Nanobody substitutions against a TerB family protein

The target is a TerB family tellurite resistance protein from Haliscomenobacter sp., possibly a single domain of it. The site is a mostly helical surface that mixes hydrophobic, amide and acidic side chains, and the nanobody meets it with CDR1 and CDR3.

Target sequence: MDTTQLYDALGELIYAVAKVDGLVQDTEISKLKEVLENHPWSNEIKWSFDYENRKENTPDEAFAKALQTCKDFGPSAEYAFVIEVLQAVSEASDGTSVQESGLIDRFQQELTGYFQRQ

Starting nanobody: QVQLVESGGGLVQAGGSLRLSCAASGRTLRLFIVGWFRQAPGKERESVAAIIFSTGETHYADSVKGRFTISRDNSKNTVYLQMNSLKPEDTAVYYCAADYFVGGINFGNFAYWGQGTQVTVSS

Predicted structure:
């Protein structure tokens, strides 16, 4: 698994959370750019997010694919960072919805359970 | 952004008890692991205890097992450290620290830190 695939999956995950309520808002896109400003892979993450958003893939499809890629990649410090990004972006859409928080919780719980069983 | 404020430190006689609180603001601790650390003068900072906020799972340093208990109160966005049977060697500045949690615990690299609260145990 190469590093680019991880960061593509992180962009896809952020898209899934932002899209789960039906519409990706400009405020979410602006927040994403802000929180990624100094990340070495910010352009890849943003590109992946924009690609998914333009294709309008379903949130469930994007989430499942991103989660599986993270599982295949293995443990990474980037997952704590991406959870922080997910929370910030979801709050940019007039506060975090139940659907958004549910996906964030699922990502944390699924990866924690998966890596503990390895 | 999360801000952490410790309280409850003070002077106590050996054998006594103290309860430290770490109140978080800015964000809920729901997605975090929260740890207590301590640093005595001239010594390296060391981990004391940690709690995964979502599950309540706890971890302790061997030196405090059976004497200290970490807990959380979700409704108050607060983590506690109950310190019983205190010894002079427990004297230190105690820090609350937090990080977003996925997978295993990394005691060496927490992102958010409080200012610390002094605990002094007299003989």
């Amino acid at each position: 698994m190469d590093t680019t695939q991880l960061y593509d999956a992180l962009g896809e995950l952020i898209y899934a959370v932002a899209k789960v309520d039906g519409l990706v808002q400009d405020t979410e896109i602006s927040k994403l750019k802000e929180v990624l400003e100094n990340h070495p892979w910010s352009n890849e993450i943003k590109w992946s997010f924009d690609y998914e958003n333009r294709k309008e893939n379903t949130p469930d499809e994007a989430f499942a694919k991103a989660l599986q890629t993270c599982k295949d990649f293995g443990p990474s410090a980037e997952y704590a960072f991406v959870i922080e990004v997910l929370q910030a972006v979801s709050e940019a859409s007039d506060g975090t919805s139940v659907q958004e928080s549910g996906l964030i919780d699922r990502f944390q719980q699924e990866l924690t359970g998966y890596f503990q069983r390895q | 952004q999360v801000q952490l404020v410790e309280s409850g430190g003070g002077l106590v006689q050996a054998g006594g008890s103290l309860r430290l609180s770490c109140a978080a603001s800015g964000r809920t601790l729901r997605l975090f692991i929260v740890g207590w650390f301590r640093q005595a003068p001239g010594k390296e900072r060391e981990s004391v205890a940690a709690i995964i906020f979502s599950t309540g799972e706890t971890h302790y340093a061997d030196s405090v097992k059976g004497r200290f208990t970490i807990s959380r109160d979700n409704s108050k966005n607060t983590v506690y450290l109950q310190m019983n049977s205190l010894k002079p060697e427990d004297t230190a500045v105690y820090y609350c620290a937090a990080d977003y949690f996925v997978g295993g615990i990394n005691f060496g690299n927490f992102a958010y830190w409080g200012q610390g609260t002094q605990v002094t145990v007299s003989s």

All structures and binding outcomes here are computed predictions, not measurements. Numbering runs sequentially along each chain, not by an antibody scheme. Each mutant is built on the reference, the best design so far, and its substitutions carry forward only if it becomes the new reference.

Mutant 1. So, Tyr100Pro/Val102Ile versus the starting design: the mutant is predicted to bind far more weakly. In CDR3, Tyr100 packs against target Ala80, Ile83 and Glu84 and hydrogen-bonds to target Gln87, while Val102 sits against target Tyr79, Ile83 and Leu111. No reliable pose emerges for the mutant. Proline cannot make the tyrosine's hydrogen bond, which may matter when nothing replaces it.

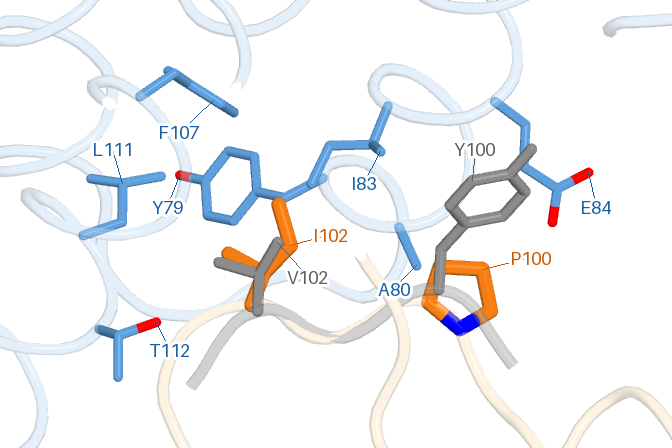
Val102Ile and Tyr100Pro near target Tyr79, Ile83 and Glu84, with old side chains gray, new ones orange and target residues blue. Each close-up shows one of several predicted models, with close polar atoms joined by dashes; some don't hold up in repeat predictions, and the text doesn't count them.

Mutant 2. Once Leu31Tyr/Val102Ile is in the sequence, predicted affinity is higher, making this the reference. In CDR1, Tyr31 keeps leucine's packing on target Ile83, Gln87 and Ile104 and its backbone bond to target Gln108. It adds hydrogen bonds to target Asp105 and the target Ser101 backbone. Ile102 trades target Leu111 for Gln108. A ring with a polar tip plausibly suits the mixed surface around position 31, though neither substitution is tested alone.

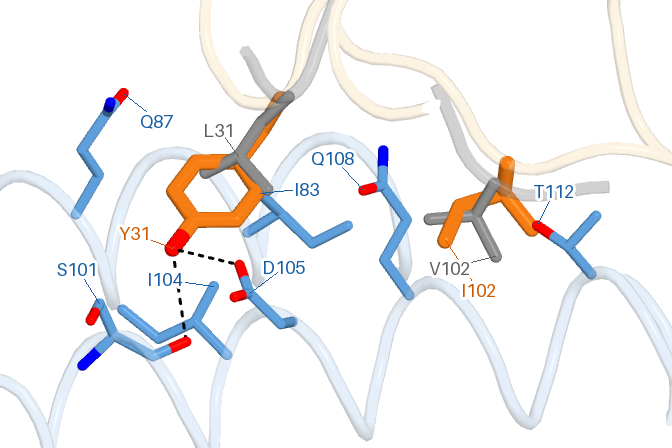
Leu31Tyr and Val102Ile beside target Ile83, Ser101, Asp105 and Gln108.

Mutant 3. Relative to the reference, Tyr31Met/Phe101Trp makes the modelled interaction much weaker, with no dependable pose. Methionine lacks Tyr31's ring and hydroxyl. Binder Phe101 bonds to target Gln108 through its backbone, so tryptophan may add only awkward bulk.

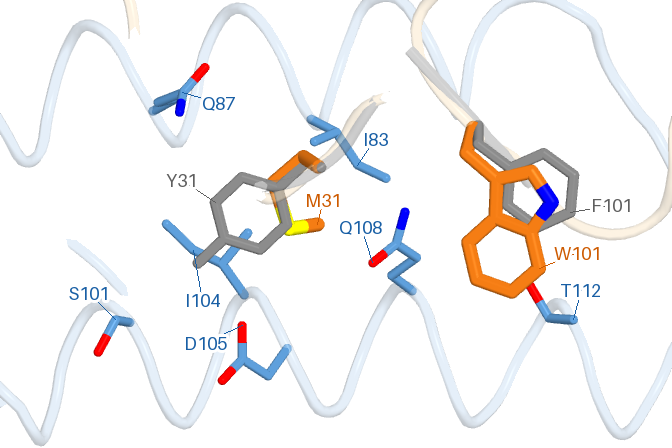
Tyr31Met and Phe101Trp laid onto the earlier pose, near target Ile104, Gln108 and Thr112.

Mutant 4. With Phe101Tyr/Gly103Pro/Phe107Pro, the mutant is expected to bind more weakly than the reference. Tyr101 adds packing on target Thr112, and binder position 107 makes no lasting contact before or after. Pro103 packs against target Tyr79, Leu111, Thr112 and Phe115 but loses glycine's backbone bond to that threonine, while binder Ile102 leaves target Tyr79. Two prolines may constrain CDR3 more than the added packing repays.

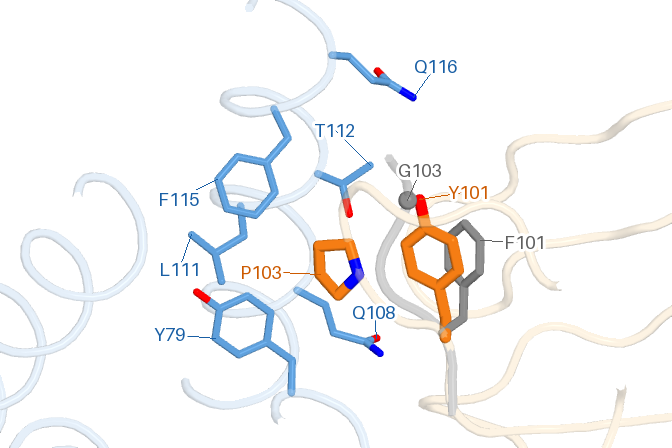
Gly103Pro and Phe101Tyr beside target Tyr79, Thr112 and Phe115.

Mutant 5. Once Arg30Leu/Tyr31Val/Ile102Phe is introduced, computed affinity is far lower, and the binder's placement is uncertain. Leucine cannot keep Arg30's salt bridge to target Asp105, valine has little of Tyr31's reach, and phenylalanine may crowd target Tyr79 and Ile83. Any of these could be responsible.

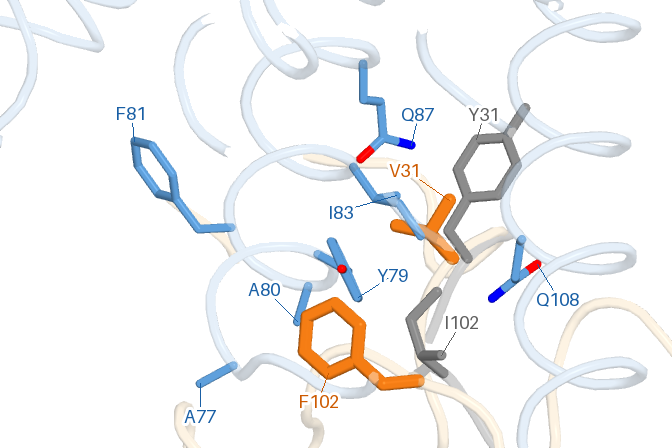
Ile102Phe and Tyr31Val laid onto the earlier pose, near target Tyr79, Ile83 and Gln87.

Mutant 6. Against the reference, Arg27Ile/Ser54Pro/Gly104Leu greatly weakens the predicted interaction and leaves no credible pose. Isoleucine removes the charge that pairs Arg27 with target Glu91. Ser54 in CDR2 and Gly104 in CDR3 only graze the target, but replacing them could distort their loops.

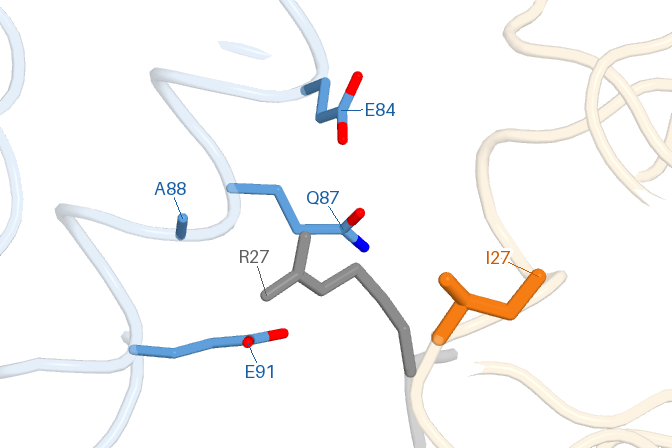
Arg27Ile laid onto the earlier pose, near target Glu84, Gln87 and Glu91.

Mutant 7. Tyr100Arg/Ile102Lys versus the reference: the mutant is predicted to bind much more weakly. No trustworthy pose is found. The original residues cover target Tyr79, Ala80 and Ile83, a hydrophobic patch where burying two positive charges is probably costly, even with target Glu84 nearby.

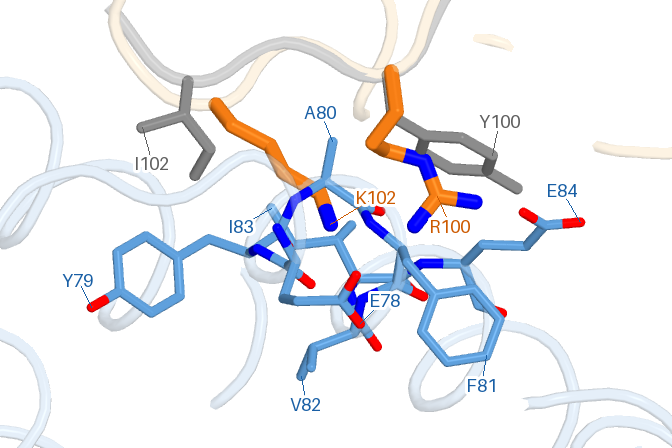
Ile102Lys and Tyr100Arg laid onto the earlier pose, near target Tyr79, Ala80, Ile83 and Glu84.

Mutant 8. With Phe32Tyr/Tyr100Pro in the sequence, expected affinity is higher, and this becomes the reference. Phe32 in CDR1 only brushes target Gln87, whereas Tyr32 hydrogen-bonds to both target Glu84 and Gln87. Pro100 keeps the packing on target Ala80, Ile83 and Glu84 but gives up the bond to target Gln87. Tyr32 appears to take over that polar role, which could explain why proline fares better here than in mutant 1.

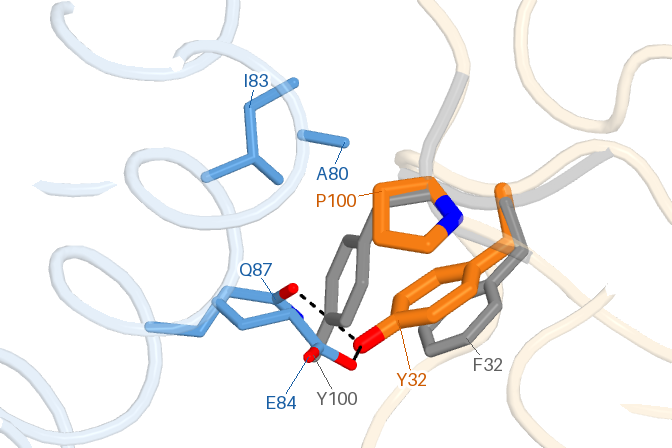
Tyr100Pro and Phe32Tyr beside target Ala80, Ile83, Glu84 and Gln87.

Mutant 9. Relative to the new reference, Tyr31Val/Ser54Thr makes the computed interaction far weaker, without a convincing pose. Ser54 hardly reaches target Gln108, and threonine is a modest change. The likelier cause is valine, too short to span target Ile83 to Asp105 as Tyr31 does.

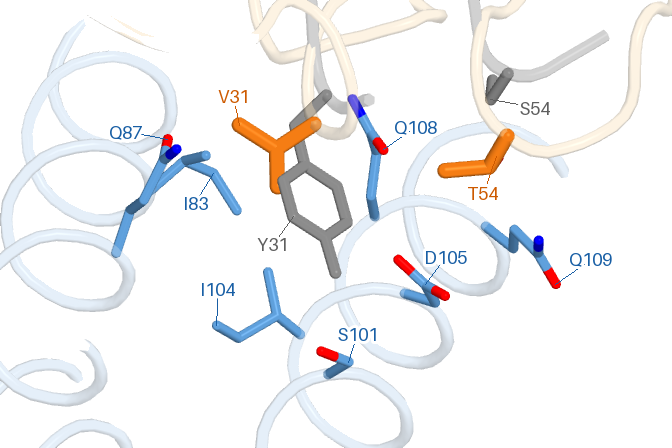
Tyr31Val and Ser54Thr near target Ile83, Asp105 and Gln108.

Mutant 10. The Tyr32Phe/Phe101Trp mutant is predicted to bind far more weakly than the reference, and its pose is unresolved. Phenylalanine lacks the hydroxyl that bonds to target Glu84 and Gln87, and binder Pro100 cannot stand in for it. Tryptophan also enlarges the side chain beside target Gln108, so the cause may be shared.

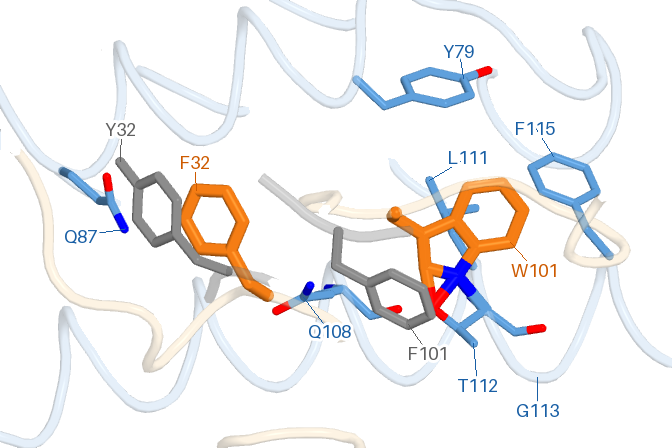
Phe101Trp and Tyr32Phe near target Gln87, Gln108 and Thr112.

Mutant 11. Once Gly103Ser/Phe107Met is present, modelled affinity is much lower, with no reliable placement. Gly103 makes a backbone bond to target Thr112, and adding a side chain may disturb that close approach. Binder Phe107 now packs on target Ala77 and Ala80, which flexible methionine may cover less well.

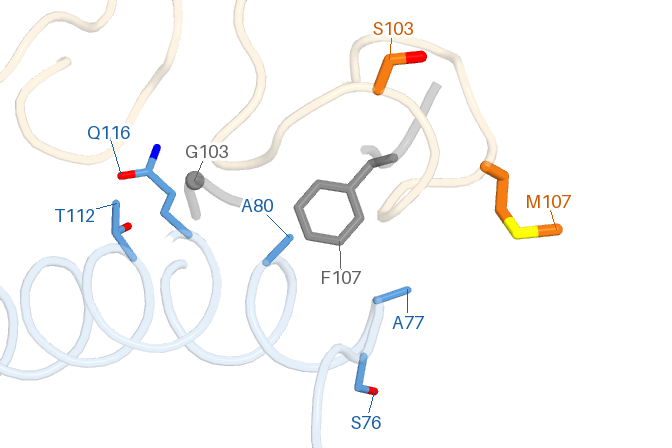
Gly103Ser and Phe107Met laid onto the earlier pose, near target Ala77, Ala80 and Thr112.

Mutant 12. Compared with the reference, Arg27His/Tyr31Phe makes the predicted interaction weaker. His27 reduces the salt bridge with target Glu91 to a hydrogen bond. Phe31 retains much of the packing but loses the hydrogen bonds to target Ser101 and Asp105. The pose survives, suggesting that the ring provides much of the anchoring at position 31.

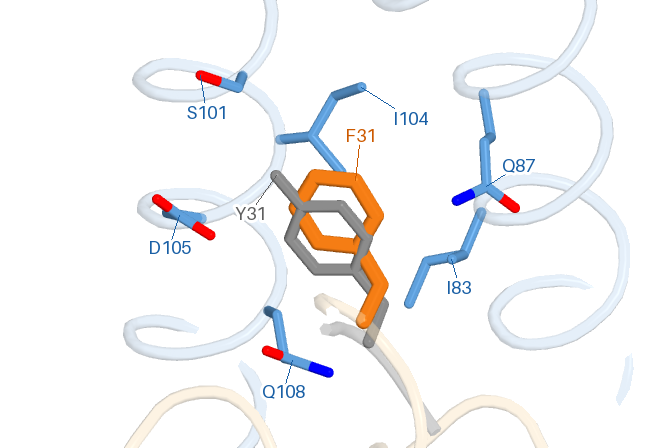
Tyr31Phe beside target Ile83, Ser101, Ile104 and Asp105.

Mutant 13. So, Tyr32Phe/Gly103Ala versus the reference: the mutant is expected to bind much more weakly. The pose cannot be established. Position 32 again loses the hydroxyl serving target Glu84 and Gln87, while alanine adds a methyl near target Thr112. Both positions look sensitive, but their effects cannot be separated.

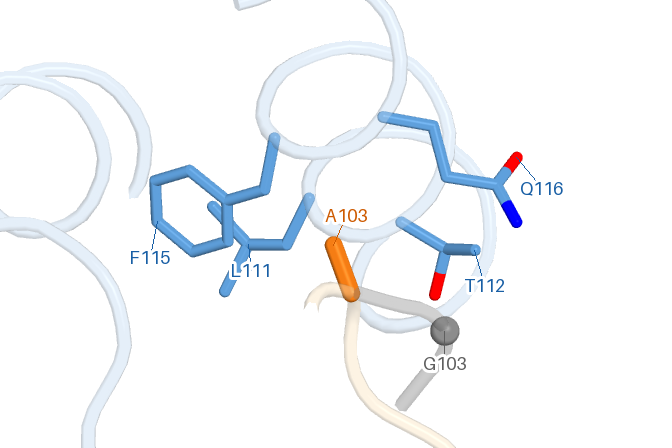
Gly103Ala near target Leu111, Thr112 and Phe115.

Mutant 14. With Phe101Thr/Asn106Leu/Ala111Arg in CDR3, predicted affinity is far higher, giving a new reference. Thr101 keeps the backbone bond to target Gln108 and now packs against it too. Binder positions 106 and 111 previously make no stable contact, but Leu106 packs on target Phe115 and Arg111 forms a salt bridge with target Glu84.

The pose also shifts: binder Arg27 switches from target Glu91 to Glu84, and Tyr31 loses its hydrogen bonds to target Ser101 and Asp105 while still packing there. Matching leucine to an aromatic ring and arginine to an acid plausibly helps, but the gain belongs to the three substitutions together.

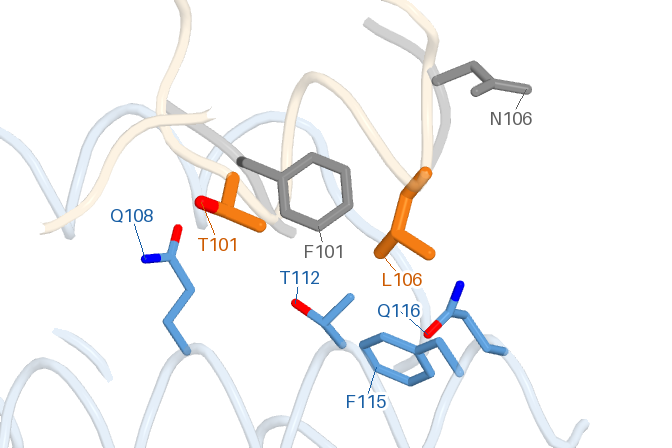
Phe101Thr and Asn106Leu beside target Gln108, Thr112 and Phe115.

Mutant 15. Relative to this reference, Arg27Leu/Tyr112Asp makes the modelled interaction weaker. Leu27 still packs on target Gln87 but loses the salt bridge to target Glu84. In CDR3, Tyr112 packs against and hydrogen-bonds to that glutamate, whereas Asp112 brings a negative charge close to it. Lost attraction and added repulsion probably combine.

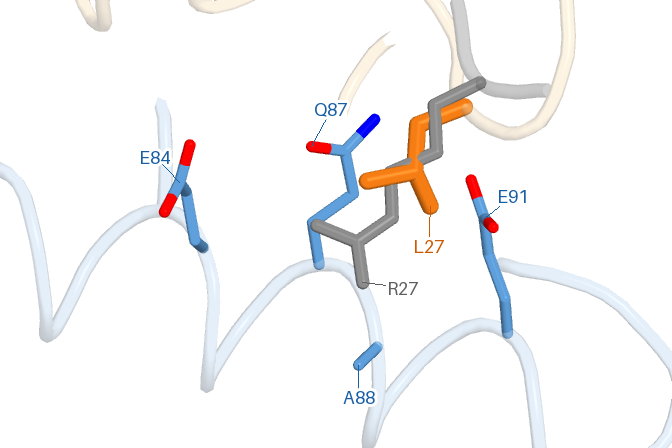
Arg27Leu near target Glu84, Gln87 and Glu91.

Mutant 16. The Tyr31Ser/Ile102Val mutant is computed to bind far more weakly than the reference. Tyr31 covers the surface from target Ile83 to Asp105, and Ile102 packs on target Tyr79, Ala80, Gln108, Leu111 and Thr112. Neither replacement holds a consistent contact. Since valine makes contacts in the starting design, losing the ring at position 31 is the stronger suspect.

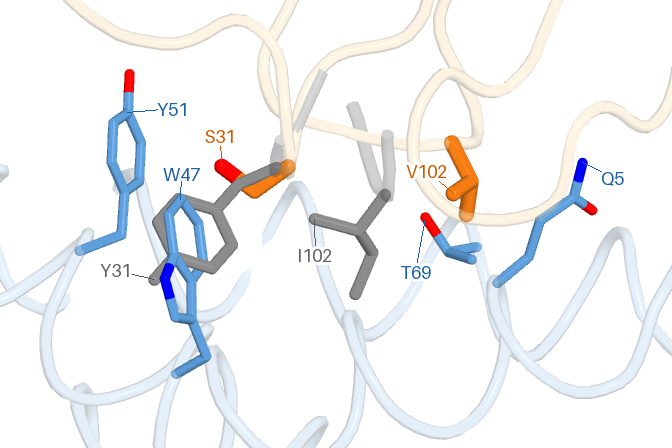
Tyr31Ser and Ile102Val, with the old binder laid onto the new pose, and target Gln5, Trp47, Tyr51 and Thr69.

Mutant 17. Once Tyr31Asn/Pro100Tyr is in the sequence, expected affinity is much lower. Asn31 hydrogen-bonds to the target Asp105 backbone but packs only on target Ile104. Tyr100 leaves target Ala80 and bonds to target Glu84, while binder Tyr32 loses its bond to that glutamate and Arg30 its salt bridge to target Asp105. New polar contacts apparently cannot make up for these losses.

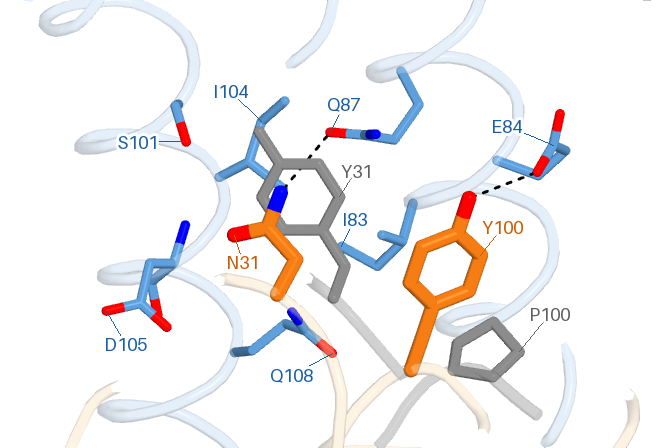
Tyr31Asn and Pro100Tyr beside target Ile83, Glu84, Ile104 and Asp105.

The best design overall is mutant 14, carrying Leu31Tyr/Phe32Tyr/Tyr100Pro/Phe101Thr/Val102Ile/Asn106Leu/Ala111Arg. It is predicted to bind far more tightly than the starting nanobody, with a confidently modelled interface.

Final sequence: QVQLVESGGGLVQAGGSLRLSCAASGRTLRYYIVGWFRQAPGKERESVAAIIFSTGETHYADSVKGRFTISRDNSKNTVYLQMNSLKPEDTAVYYCAADPTIGGILFGNFRYWGQGTQVTVSS

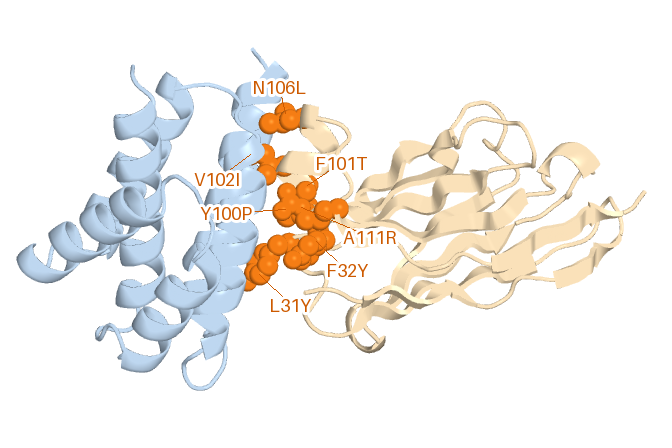
The final complex, with the target pale blue, the binder pale orange and side chains that differ from the start as orange spheres.

For this target, the predictions favor tyrosine at binder position 31, spanning target Ile83, Gln87 and Ile104, and at position 32, bonding to target Glu84 and Gln87. With Tyr32 present, they favor compact Pro100 over target Ala80 and Ile83. Hydrophobic side chains suit the rest of the nonpolar surface: Ile102 against target Tyr79 and Leu111, Leu106 against target Phe115, and Phe107 against target Ala77. Small Thr101 fits beside target Gln108, and position 103 is best left as glycine. The acids call for positive charges or hydrogen-bond donors: Arg27, Arg111 and Tyr112 at target Glu84, and Arg30 at target Asp105.

Because substitutions always come in groups, individual preferences remain inferences. The predictions disfavor nonaromatic replacements for Tyr31, removing Tyr32's hydroxyl, tryptophan at binder position 101, charges on the hydrophobic patch, and an acidic side chain facing target Glu84.